User: The target is a CYTH domain-containing protein from a marine sediment metagenome.

Target sequence: MKFKLNLAERLTLLNLIPKENNFSTLRIIRKFTKELGISDGEYKEFDIVQEGEKITWNVERGLKEKEFEIGEVANQLIVTALEKLDTDKKLEQVHFTIYEKFVKTEKE

Starting antibody Fv, numbered sequentially along each chain: VH: EVHLVESGGGLVQPGRSLRLSCAASGFTNSHHYSHWVRQAPGKGLEWVSDISGSGDYIGYADSVKGRFTVSRDNAKNSLYLQMNSLRGEDTAIYYCAKNLAELKRRGITVEYVWGQGTTVTVSS VL: DIQMTQSPILLSASVGDRVTITCRASQSVSNSLNWYQQRTNGSPRLLIYAASNLASGVPSRFSGSGSGTDFTLTINSLQPDDEADYYCQQVLPDLPRTFGAGTRLEIK

Model: Every structure and effect described here comes from computational prediction, not from measurement.

User: What happens with heavy-chain Y33D and light-chain R97F?

Model: Predicted binding is about the same, so the starting design remains the parent. Heavy-chain Asp33 hydrogen-bonds to target Asn58 and the Val59 backbone, but sits near the target's acidic Asp47 and Glu60. Light-chain Phe97 trades a salt bridge with Glu60 for packing. Gains and losses may cancel.

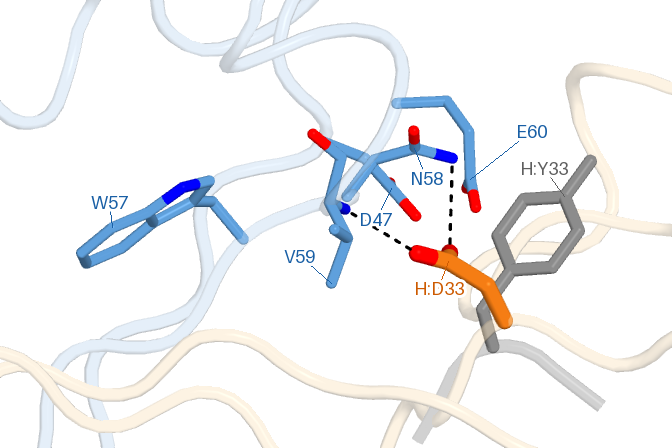
Heavy-chain Y33D near target Asp47, Asn58, Val59 and Glu60, with the old side chain gray, the new one orange and target residues blue. Each close-up shows one of several predicted models, with close polar atoms joined by dashes; the description keeps to bonds found in a majority of the models.

User: What about heavy-chain S52E, D56Q, N99R and L103I?

Model: This mutant is a far poorer predicted binder. In the parent, heavy-chain Asp56 pairs with target Lys44, and heavy-chain Leu103 rests against target Ile55 and Trp57. The mutant cannot be placed reliably, leaving the cause unclear.

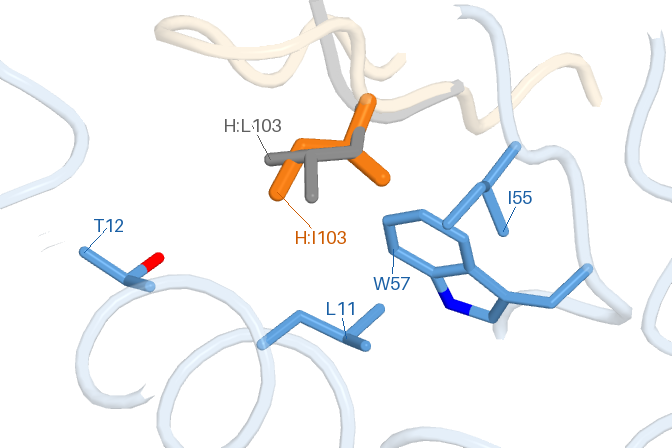
Heavy-chain L103I beside target Leu11, Ile55 and Trp57.

User: And heavy-chain L100M with A101L?

Model: Predicted binding is weaker. In CDR-H3, Met100 loses leucine's contact with target Thr56, while Leu101 keeps the backbone hydrogen bond to target Trp57 and also touches Val59. Contacts shift elsewhere, so the extra bulk may reseat the antibody.

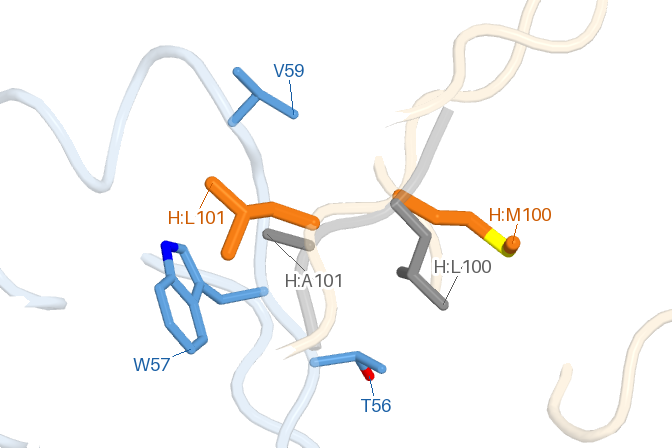
Heavy-chain L100M and A101L with target Thr56, Trp57 and Val59.

User: How do heavy-chain Y33W, G53R, L103S and I108S fare?

Model: Together they are predicted to weaken binding. Heavy-chain Arg53 gains a salt bridge to target Asp47, but the serines give up packing against target Ile55, Ala8 and Val94. Losing that hydrophobic cover plausibly outweighs the new charge pairing.

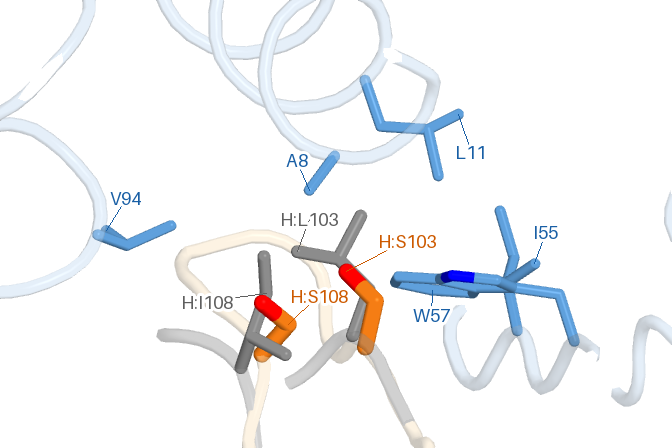
Heavy-chain L103S and I108S among target Ala8, Ile55, Trp57 and Val94.

User: What does heavy-chain L100G do?

Model: It is predicted to be tolerated, and the parent stays. Glycine drops the contact with target Thr56, suggesting that leucine contributes little there.

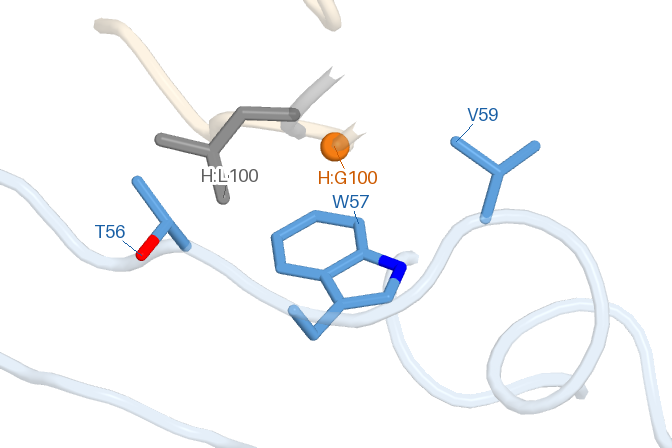
Heavy-chain L100G near target Thr56, Trp57 and Val59.

User: And heavy-chain L100R?

Model: Predicted binding is stronger, and this mutant becomes the parent. Like leucine, arginine lies against target Thr56, but it brings a positive charge near target Lys54, so local contacts do not explain the gain. It may be indirect: heavy-chain Tyr33 now hydrogen-bonds to target Arg61, and heavy-chain Tyr57 packs against target Lys44 and Glu45.

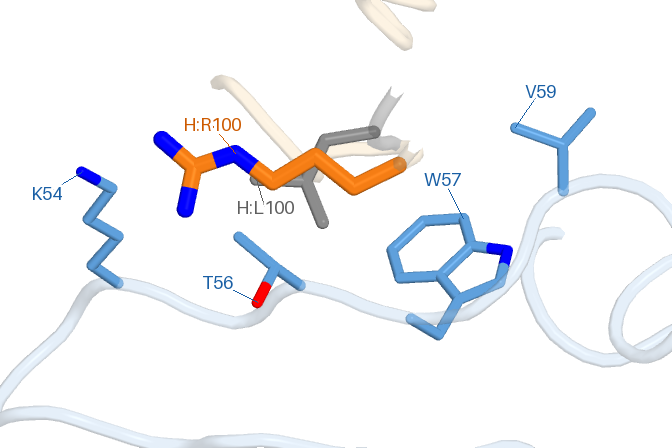
Heavy-chain L100R beside target Lys54 and Thr56.

User: What about heavy-chain Y57K with light-chain D94Y?

Model: The pair is predicted to be very damaging. Tyr57 in CDR-H2 spans target Lys44, Glu45 and Arg61, whereas lysine only grazes Arg61. Light-chain Tyr94 still touches that arginine but cannot replace aspartate's salt bridge. Either loss could matter.

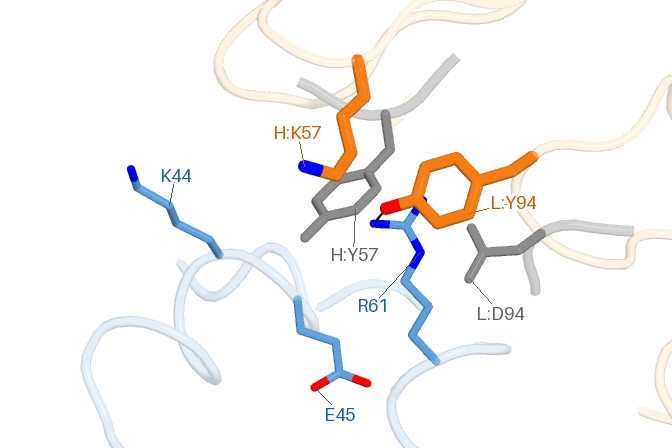
Heavy-chain Y57K and light-chain D94Y with target Lys44, Glu45 and Arg61.

User: And heavy-chain Y33W, V110I and Y112R with light-chain R97L?

Model: Predicted binding is much weaker. Heavy-chain Trp33 retains tyrosine's packing but not its hydrogen bond to target Arg61, while heavy-chain Ile110 still meets target Val59. Target Glu60 gains a salt bridge from heavy-chain Arg112 and loses the one from light-chain Arg97. Disturbing this polar network may be costly, though no single change can be blamed.

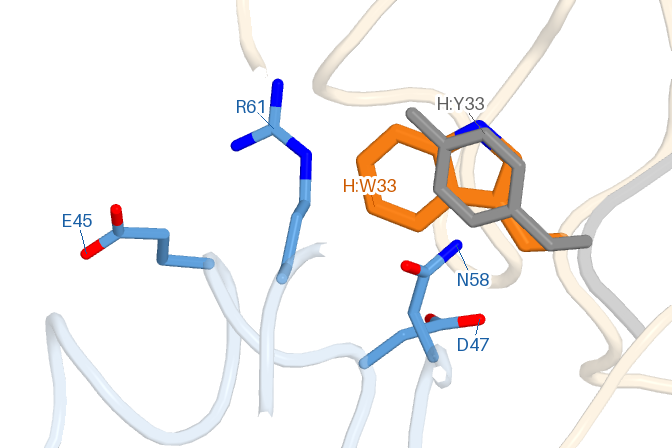
Heavy-chain Y33W among target Asp47, Asn58 and Arg61.

User: How about heavy-chain Y57A and A101I?

Model: They are predicted to weaken binding greatly. Heavy-chain Ala57 is too short to cover target Lys44, Glu45 and Arg61. Heavy-chain Ile101 keeps alanine's contacts, but Ile108 in the same loop loses target Ala8 and Trp57, possibly through crowding.

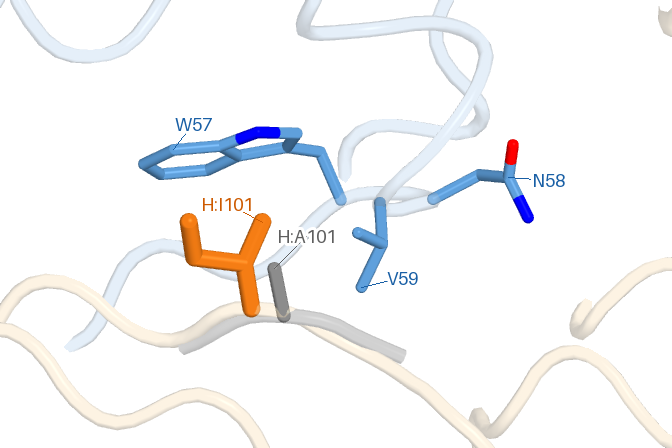
Heavy-chain A101I beside target Trp57, Asn58 and Val59.

User: What follows from heavy-chain G53A, R100L and R106G with light-chain P93V?

Model: The result is a poorer predicted binder. Contacts explain little: heavy-chain Ala53 and Gly106 keep backbone hydrogen bonds to target Asp47 and Glu92, respectively, and light-chain Val93 still touches target Arg61. Undoing the earlier arginine change probably contributes.

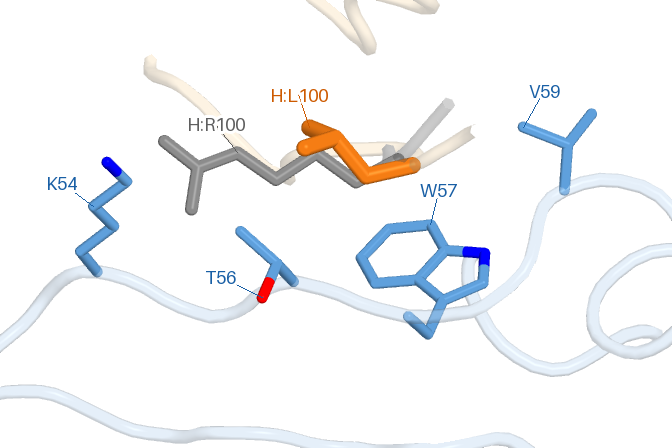
Heavy-chain R100L near target Lys54 and Thr56.

User: And heavy-chain Y33D with A101R?

Model: Predicted binding is far weaker, with no dependable model of the complex. The parent's heavy-chain Ala101 sits against target Trp57 and Val59, an unpromising place for a long, charged side chain. Since Y33D appears in an earlier tolerated mutant, arginine is the likelier cause, although the backgrounds differ.

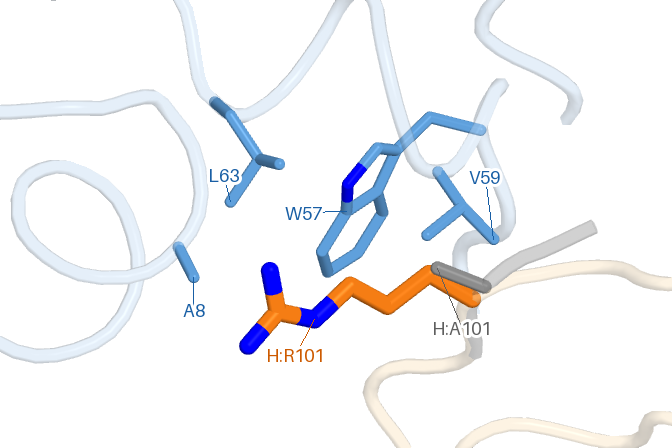
Heavy-chain A101R among target Ala8, Trp57, Val59 and Leu63.

User: What does light-chain V91K do?

Model: This change is predicted to be damaging. Lysine lies against target Glu60, as valine does, without forming a salt bridge. Heavy-chain Tyr33 and Asn99 lose hydrogen bonds to target Arg61 and Asn58, respectively, suggesting that it unsettles its surroundings.

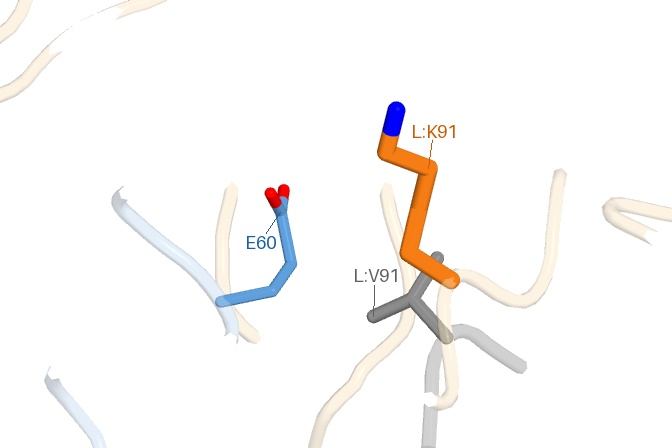
Light-chain V91K beside target Glu60.

User: And heavy-chain E102T?

Model: Predicted binding is essentially unchanged, and the parent is kept. Threonine touches target Lys54 and Thr56 just as glutamate does, so the negative charge seems dispensable.

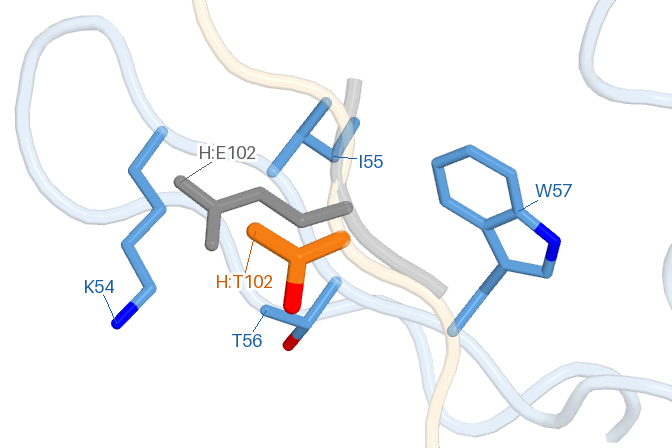
Heavy-chain E102T with target Lys54 and Thr56.

User: What about heavy-chain N99S and G107F with light-chain S32Y and L95T?

Model: This mutant is a better predicted binder and becomes the parent. Heavy-chain Ser99 gives up hydrogen bonds to target Asn58 and Glu60, but heavy-chain Phe107 adds packing against target Gln93. Light-chain Tyr32 reaches target Glu60 and Leu63 and hydrogen-bonds to the Lys64 backbone, where serine has no lasting contact. Light-chain position 95 makes none before or after. The aromatic rings plausibly help by widening the interface, though neither is tested alone.

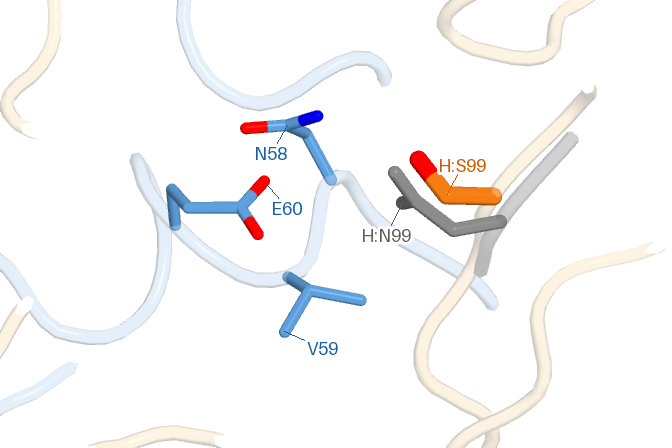
Heavy-chain N99S near target Asn58, Val59 and Glu60.

User: And heavy-chain E102V with K104L?

Model: These changes are predicted to strengthen binding, and both are carried forward. Heavy-chain Val102 keeps the contacts with target Lys54 and Thr56. Heavy-chain Leu104 settles against target Glu53 and Lys54, whereas lysine merely brushes Glu53. Nonpolar side chains may suit the aliphatic stems of these charged residues.

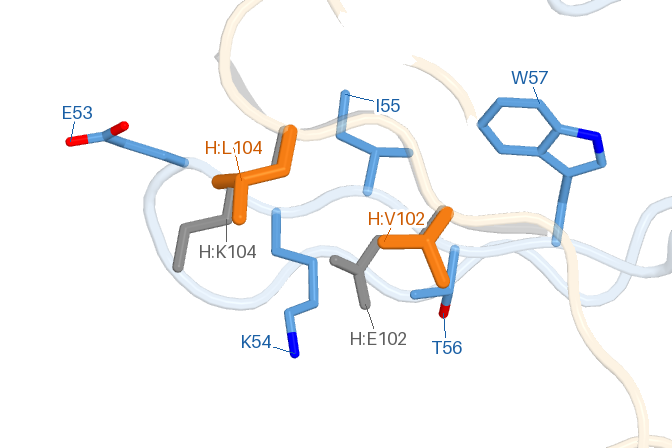
Heavy-chain E102V and K104L along target Glu53, Lys54 and Thr56.

User: Which design is best overall?

Model: That latest mutant, whose predicted binding is far stronger than the starting design's, with a confidently modelled interface. It carries heavy-chain N99S, L100R, E102V, K104L and G107F, plus light-chain S32Y and L95T.

Its sequence: VH: EVHLVESGGGLVQPGRSLRLSCAASGFTNSHHYSHWVRQAPGKGLEWVSDISGSGDYIGYADSVKGRFTVSRDNAKNSLYLQMNSLRGEDTAIYYCAKSRAVLLRRFITVEYVWGQGTTVTVSS VL: DIQMTQSPILLSASVGDRVTITCRASQSVSNYLNWYQQRTNGSPRLLIYAASNLASGVPSRFSGSGSGTDFTLTINSLQPDDEADYYCQQVLPDTPRTFGAGTRLEIK

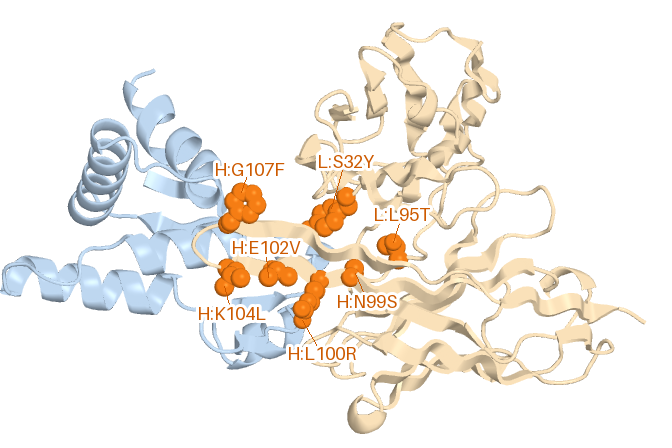
The final complex, with the target pale blue, the binder pale orange and side chains that differ from the start as orange spheres.

User: What does this target want from a binder?

Model: The predictions favor a largely hydrophobic CDR-H3 whose backbone pairs with the target strand at Ile55 and Trp57. On the heavy chain, that means a small Ala101, with Leu103 and Ile108 covering the patch around target Trp57. Heavy-chain Arg100 is favored over leucine, and heavy-chain Val102 and Leu104 are favored as a pair.

Around target Lys44, Asp47 and Arg61, they favor keeping aromatic and acidic partners: heavy-chain Tyr33, Asp56 and Tyr57, and light-chain Asp94. Aromatics at heavy-chain 107 and light-chain 32 appear to extend the interface usefully.

They disfavor lysine at light-chain 91 and, judging only from combined changes, bulk at heavy-chain 101, serine at heavy-chain 103 and 108, and removal of heavy-chain Tyr57.